User: The target is a bacterial DRTGG domain-containing protein.

Target sequence: MSLTLAEIKVILNANVLTSKFDANTVIGMAYSADLMSDVLSFSQTDSLLITGLVDKTVVRTAHVANIKAIVFARGKVPNKDTVALADEKNIPLMITNFSKYESCGRLYEKGLRNSYDAK

Starting nanobody sequence: EVQLVESGGGLVQPGGSLRLSCAASGRVSSIDRMAWYRQAPGKGRELVAGILGNGRTFYADSVKGRFTISRDNAKNTLYLQMNSLRPEDTAVYYCAASDDDDDDDDDDDDDYDYYWGQGTLVTVSS

This is the structural model for those sequences.
């Protein structure tokens, strides 16, 4: 099952930080990772990354891994250069006040799974 | 090395206004991003509004149109203008700041530089 970025924003009570944000973008799977090697292992074109990290390296890795969007957990605000890089690479960034665990759980309940692992 | 001191909290009636201030001191030239968080009784701390080093602002949906974040760089002071206050805005409000330390060699993945004030109580009640 897939969700749009607009639906994900509502489910997570998220703030969009990037100026580029196509609300109709379709997300086919989500996963959570805090290690760059794990992020690279889940390189799928329709994926959403949920992470407890908040730095520029996350955006660089997401770009290489073809991750479609990023959610930063626990209300952590990235610096201006991280947001600028995400805009440059056309990767929408959101912040949620929810924890990484709660964020994953809320999306999972709405049917957004890790289809790589589920099949 | 950065100290944050909030002020301006108090008791206000529903529909009223308050202006919170957060004075930053110490190594303030390195501050990139500042934000207001709040914690209501029995609840977790939540992001209310933020301002990035480039001046871009953002707000939680629950406060959009009612709250305005601003920063006076000459005074190193962050403000939160809170209008049309509601009882659900009752909380301790915290100022937070983080530096612009994004040198790849020195500060990869370093979130420990996030500084917090001690909080100021806002009570919205008749």
């Amino acid at each position: 099952m897939s969700l749009t970025l607009a639906e994900i924003k509502v489910i997570l009570n998220a703030n969009v930080l990037t100026s580029k944000f196509d609300a109709n973008t379709v997300i086919g799977m989500a996963y959570s990772a805090d290690l760059m090697s794990d992020v690279l292992s889940f390189s799928q074109t329709d994926s959403l990354l949920i992470t407890g990290l908040v730095d520029k390296t996350v955006v660089r890795t997401a770009h290489v891994a073809n991750i479609k969007a990023i959610v930063f957990a626990r209300g952590k605000v990235p610096n201006k250069d991280t947001v600028a890089l995400a805009d440059e690479k056309n990767i929408p960034l959101m912040i949620t006040n929810f924890s990484k665990y709660e964020s994953c759980g809320r999306l999972y309940e709405k049917g957004l799974r890790n289809s790589y692992d589920a099949k | 090395e950065v100290q944050l001191v909030e002020s301006g909290g108090g008791l206000v009636q529903p529909g009223g206004s308050l202006r919170l201030s957060c004075a930053a001191s110490g190594r303030v030239s390195s501050i990139d991003r500042m934000a207001w968080y709040r914690q209501a009784p029995g609840k977790g701390r939540e992001l209310v509004a933020g301002i990035l080093g480039n001046g871009r602002t953002f707000y939680a949906d629950s406060v959009k149109g009612r709250f305005t974040i601003s920063r006076d760089n000459a005074k190193n002071t962050l403000y939160l203008q809170m209008n049309s206050l509601r009882p659900e805005d009752t909380a301790v409000y915290y100022c937070a700041a983080s530096d612009d330390d994004d040198d790849d060699d020195d500060d990869d993945d370093d979130d420990y530089d996030y500084y917090w004030g001690q909080g100021t109580l806002v009570t919205v009640s008749s």

Advisor: Every structure and binding effect discussed here is predicted by computation, not measured.

User: Numbering each chain sequentially, what do the binder replacements G53D and D99V do together?

Advisor: The mutant ranks lower than the starting design. In CDR2, Gly53 only grazes target Lys80, whereas Asp53 forms a salt bridge with it, and binder Asp32 loses its own bridge to that lysine. Position 99 in CDR3 has no lasting target contact as either residue. The new charge pair seems merely to displace an old one, though either replacement could cause the decline.

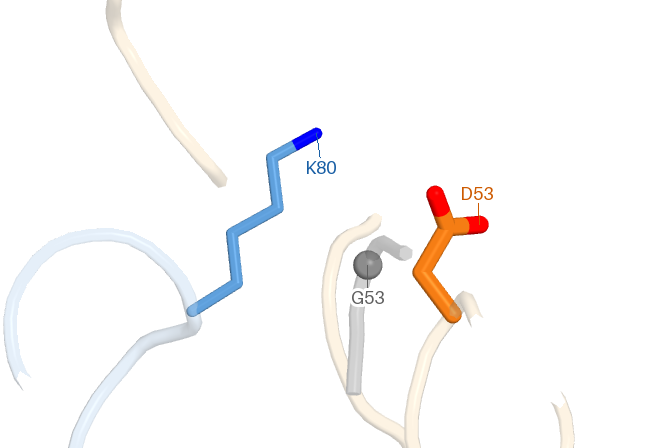
G53D is shown with the old residue in gray, the new side chain in orange and target Lys80 in blue. In every panel, a dashed line is a polar contact in that particular model; the text follows the consensus of the predictions, so the two can differ.

User: What about V28T in CDR1?

Advisor: Predicted affinity is essentially unchanged. Neither valine nor the similarly shaped, more polar threonine engages the target, so Val28 stays.

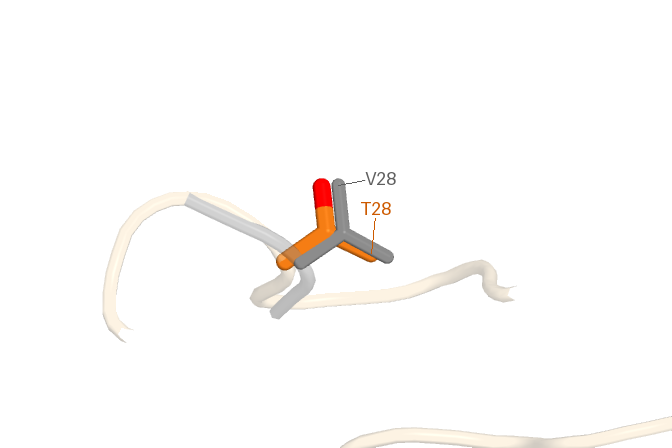
V28T is shown with no target residue near enough to draw.

User: And T57K in CDR2?

Advisor: It ranks level with the start and is not kept. Neither side chain holds a contact with the target. Nearby, binder Arg56 gains a hydrogen bond to the backbone of target Val16, while binder Asn54 stops resting against target Lys80.

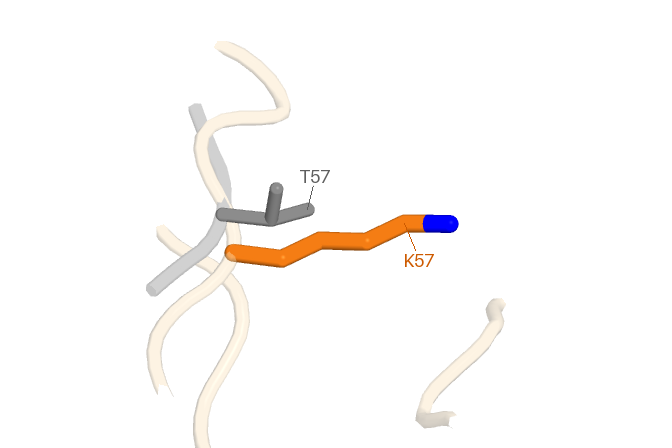
The T57K site has no target residue within drawing distance.

User: What happens with R56S?

Advisor: The mutant performs about the same in silico. Arg56 in CDR2 lies against target Leu17 and Thr18 and hydrogen-bonds to their backbone. The short serine gives all of this up, which suggests that those contacts bring little net benefit.

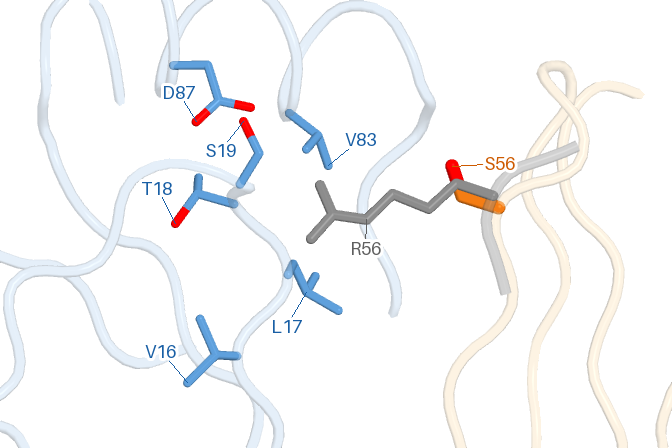
R56S appears with target Val16, Leu17, Thr18 and Ser19.

User: How does R56N compare?

Advisor: It too is predicted to bind about as tightly as the start. Asparagine also lets go of target Leu17 and Thr18, while binder Tyr114 picks up a hydrogen bond to the backbone of target Val77. The design stays as it is.

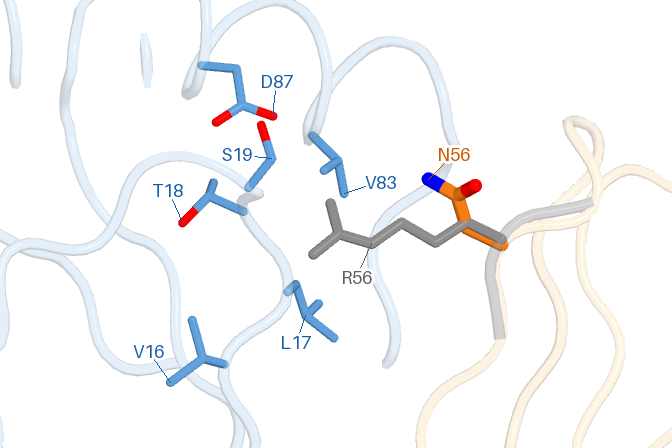
R56N is shown near the target stretch from Val16 to Ser19.

User: What does Y114F do in CDR3?

Advisor: The ranking hardly moves, so Tyr114 remains. Both rings only brush target Val77, and the tyrosine hydroxyl appears dispensable.

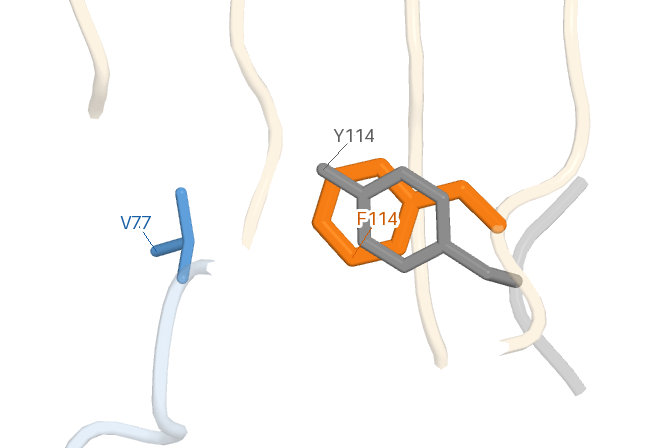
Y114F is drawn beside target Val77.

User: And R56Y?

Advisor: No real change in affinity is expected. Tyrosine leans on target Leu17 but lacks arginine's backbone hydrogen bonds and its contact with target Thr18. The position seems to accept quite different side chains, and the start is still the best design so far.

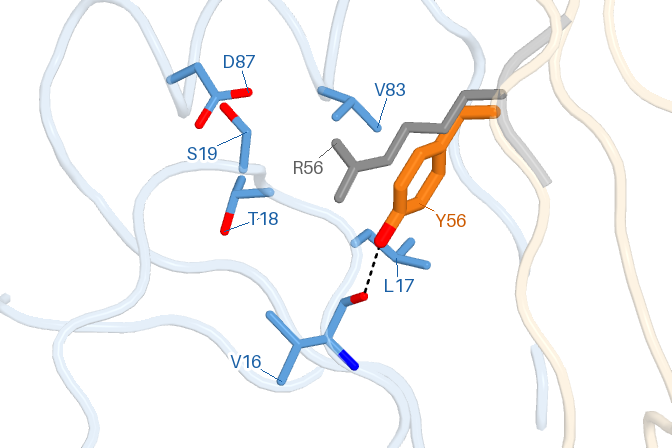
R56Y appears with target residues including Leu17, Thr18 and Val83.

User: What comes of combining D32N and G53K?

Advisor: This mutant ranks far lower and is dropped. Originally, Asp32 in CDR1 sits against target Asn79 and holds target Lys80 through a salt bridge and a backbone hydrogen bond, with binder Gly53 close by. The mutant cannot be placed reliably on the target, so its contacts are unknown. Removing a negative charge and adding a positive one near Lys80 is plausibly unfavorable, but the two effects cannot be separated.

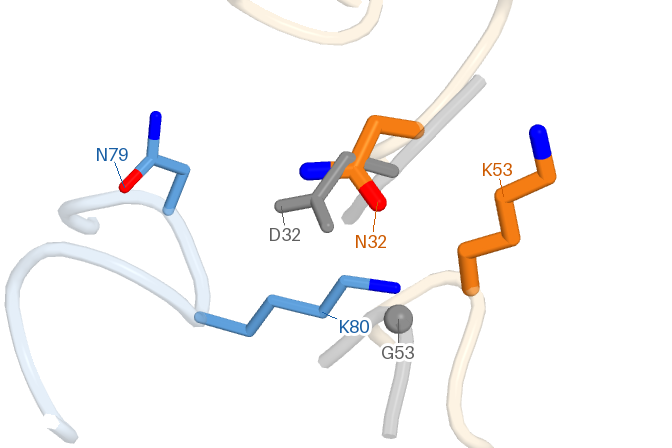
D32N and G53K are shown with target Asn79 and Lys80.

User: How about R33Y with D104Y?

Advisor: The pair underperforms the start in silico. Arg33 in CDR1 runs along target Val77, Pro78 and Asn79 and hydrogen-bonds to the Val77 backbone, while Asp104 in CDR3 has no stable partner. The mutant's binding geometry is too uncertain to describe. A rigid ring may be unable to follow that loop as arginine does, although D104Y could also contribute.

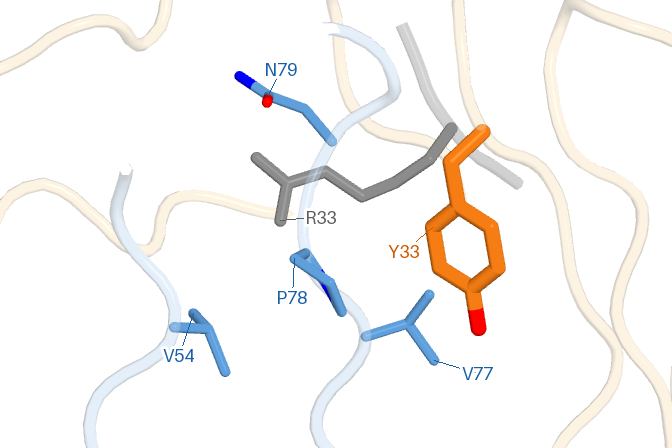
R33Y is drawn with target Val54, Val77, Pro78 and Asn79.

User: What does F58V do?

Advisor: It is predicted to bind more tightly, and becomes the best design so far. Phe58 in CDR2 contacts target Leu17, Val77 and Ile95, whereas Val58 nestles against Asn15 and Leu17. Binder Leu52 now reaches target Val77, while binder Arg33 and Leu47 lose their packing against target Val77 and Ile95, respectively. A smaller hydrophobic side chain may let the surfaces settle together more comfortably.

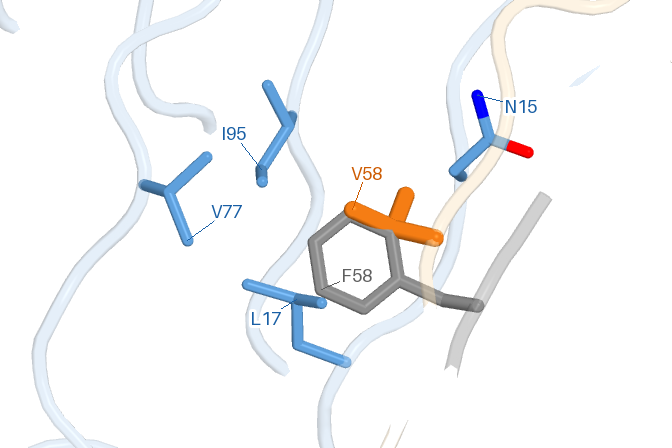
F58V appears among target Asn15, Leu17, Val77 and Ile95.

User: On that background, what about R56D and Y112D?

Advisor: Predicted affinity holds about steady, and neither is carried forward. Asp56 loses arginine's packing and backbone hydrogen bond with target Leu17, and Asp112 in CDR3 loses tyrosine's faint touch on target Lys76. Framework Tyr37 gains packing against target Gly75. Neither replaced side chain looks essential.

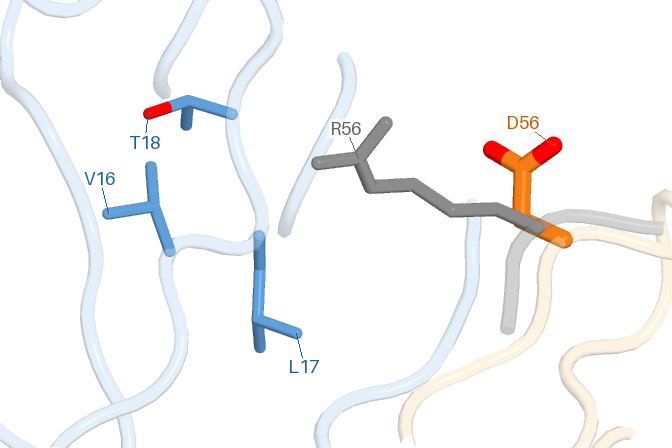
R56D is shown with target Val16, Leu17 and Thr18.

User: And R56L together with Y59T?

Advisor: This mutant outperforms the best design so far in silico, so both replacements join F58V. Leu56 gives up arginine's hydrogen bond to target Leu17 and only skims Leu17 and Val83. Thr59 in CDR2 keeps the backbone hydrogen bond that tyrosine makes to target Asn15, and binder Leu52 gains contact with target Asn79. Leucine may suit its nonpolar neighbors, but the contacts do not clearly explain the gain or assign it to either replacement.

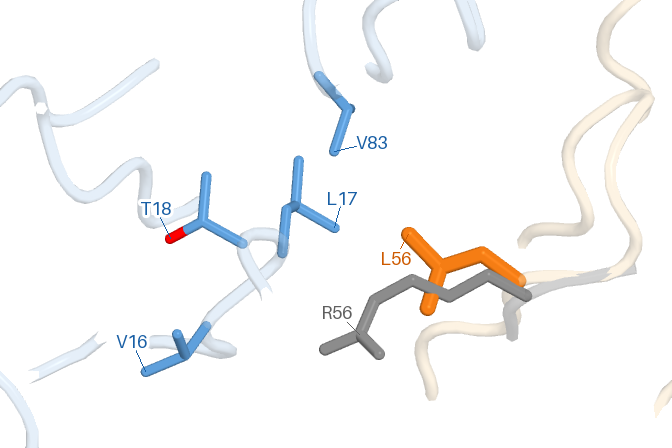
R56L is drawn near target Val16, Leu17, Thr18 and Val83.

User: What is the effect of S30G plus G53A?

Advisor: Together they are expected to enhance affinity, and both are kept. Position 30 in CDR1 has no persistent target contact before or after, and Ala53 loses glycine's glancing contact with target Lys80. Binder Val58 now reaches target Ile95, while binder Asp32 loses its salt bridge to Lys80. Adding one glycine and removing another could alter how the loops sit, so the benefit may be indirect.

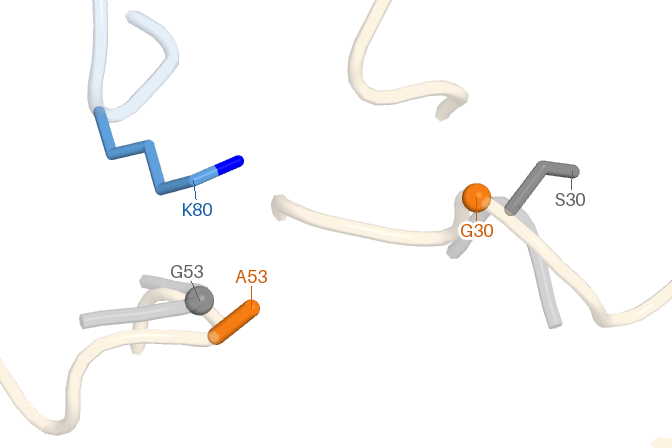
G53A and S30G are shown with target Lys80.

User: How does L52H fare?

Advisor: Predicted affinity decreases sharply, so Leu52 stays. This CDR2 leucine rests against target Asn79 and Lys80. Histidine keeps those contacts and adds a hydrogen bond to the backbone of target Pro78. The binder's Asp32 salt bridge also returns, though Leu56 loses contact with target Leu17. Burying a polar ring in leucine's place may cost more than the added bonds repay.

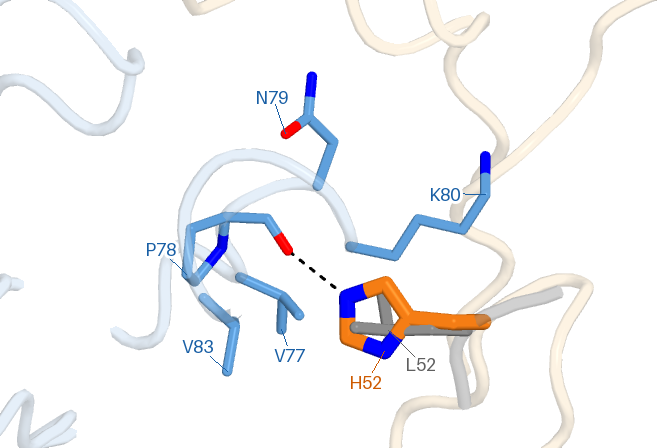
L52H appears beside target Val77 through Lys80 and Val83.

User: What about D107E and D109N in CDR3?

Advisor: The mutant ranks alongside the best design so far and is not adopted. Glu107 loses aspartate's slight contact with target Leu53. Position 109 trades marginal contacts with target Gly52 and Lys76 for equally marginal ones with Leu53 and Asp55, consistent with a peripheral role.

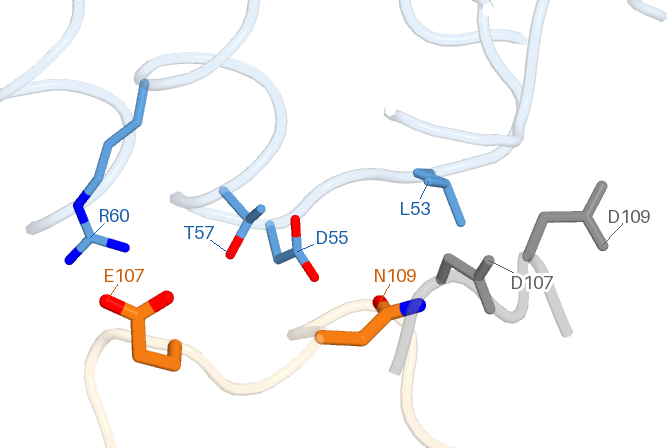
D109N and D107E are shown near target Leu53, Asp55, Thr57 and Arg60, with the old binder overlaid on the new pose.

User: What does R33K do?

Advisor: The mutant is predicted to bind more weakly, so Arg33 is retained. Lysine preserves the charge and the hydrogen bond to the backbone of target Val77, but lies against Val77 instead of Pro78 and Asn79. Binder Leu52 also loses contact with Asn79. Charge alone seems insufficient, and arginine's longer reach and flat guanidinium group may fit this loop better.

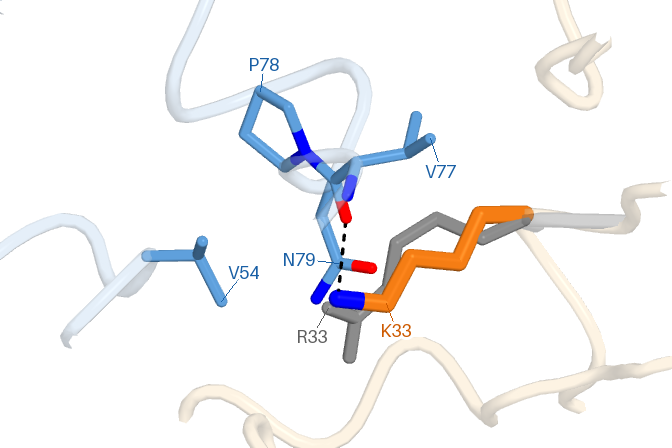
R33K is shown with target Val54, Val77, Pro78 and Asn79.

User: And N54Q with D107Y?

Advisor: They underperform by a wide margin in silico, and neither is kept. Asn54 in CDR2 sits against target Lys80, a contact the longer glutamine does not hold. Position 107 shifts from grazing target Leu53 to grazing Asp55. Binder Tyr112 gains contact with target Val54, but binder Asp32 and Leu56 lose packing against target Lys80 and Leu17, and binder Asp61 loses its hydrogen bond to target Asn15. These scattered losses suggest a shifted interface, which either replacement might cause.

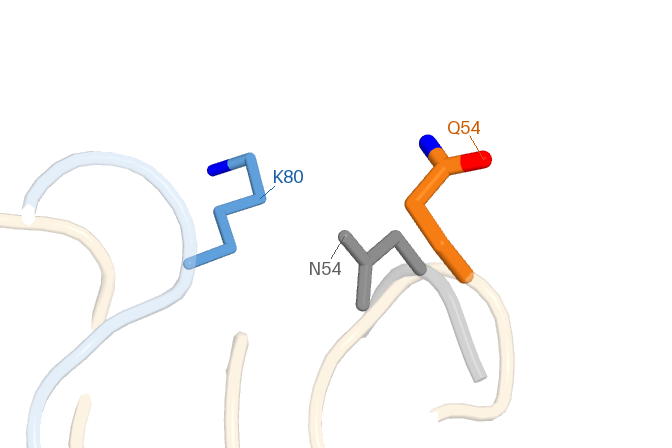
N54Q is drawn next to target Lys80.

User: What happens with D100F and D109T?

Advisor: The pair is expected to reduce affinity and is set aside. Asp100 in CDR3 forms a salt bridge with target Lys80, despite lying near the like-charged target Asp81. Phe100 removes both charge interactions and simply rests against the lysine, while Thr109 loses faint contacts with target Gly52 and Lys76. The missing bridge is a plausible cause, though D100F is not tested alone.

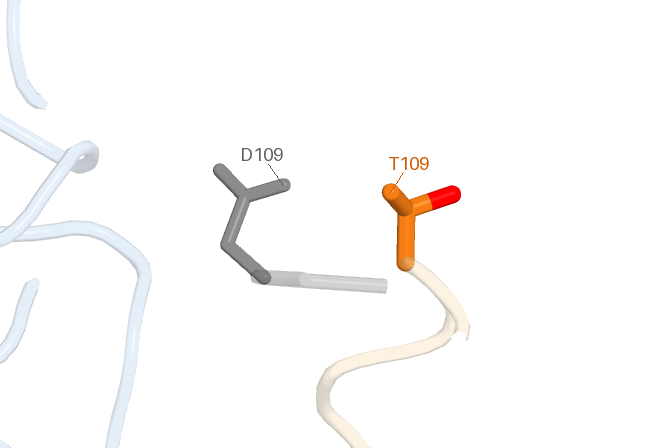
D109T is shown with the old binder overlaid on the new pose and no target residue close enough to draw.

User: Which design is best overall?

Advisor: The one carrying S30G, G53A, R56L, F58V and Y59T. It ranks far higher than the start, and its interface is predicted with confidence.

Final sequence: EVQLVESGGGLVQPGGSLRLSCAASGRVSGIDRMAWYRQAPGKGRELVAGILANGLTVTADSVKGRFTISRDNAKNTLYLQMNSLRPEDTAVYYCAASDDDDDDDDDDDDDYDYYWGQGTLVTVSS

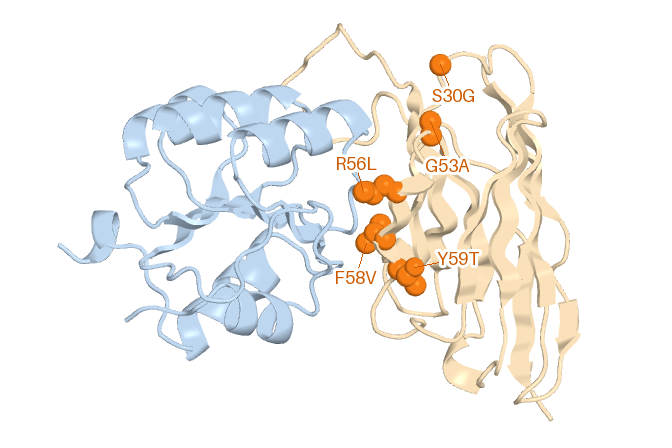
The final complex shows the target in pale blue and the binder in pale orange, with side chains that differ from the start as orange spheres.

User: What does this target want from a binder?

Advisor: The predictions favor a close fit around target Val77 through Lys80, where a loop enters a helix. The clearest preferences are binder Arg33 along the loop and nonpolar Leu52 against target Asn79 and Lys80. Binder Asp32, Asn54 and Asp100 surround that lysine, with Asp100 supplying the salt bridge. Short acidic or polar side chains seem suited there, as does a small residue at 53, although that evidence comes from paired replacements.

Against target Asn15, Leu17 and Ile95, the models prefer compact, hydrophobic valine to phenylalanine at binder position 58, with Leu56 and Thr59 favored as a pair. The framework also takes part, though its preferences are untested: Tyr37, Glu46 and Leu47 cover target Gly75, Val77 and Asn97, and Asp61 hydrogen-bonds to target Asn15.

Binder position 56 tolerates varied chemistry, and the replacements at 28, 57 and 114 make little computed difference. The predictions argue against histidine at 52 and lysine at 33 and, less certainly, against charged residues at 53, a longer side chain at 54, or removing the acids near target Lys80. They favor preserving the fit around that lysine over adding polar bonds at its expense.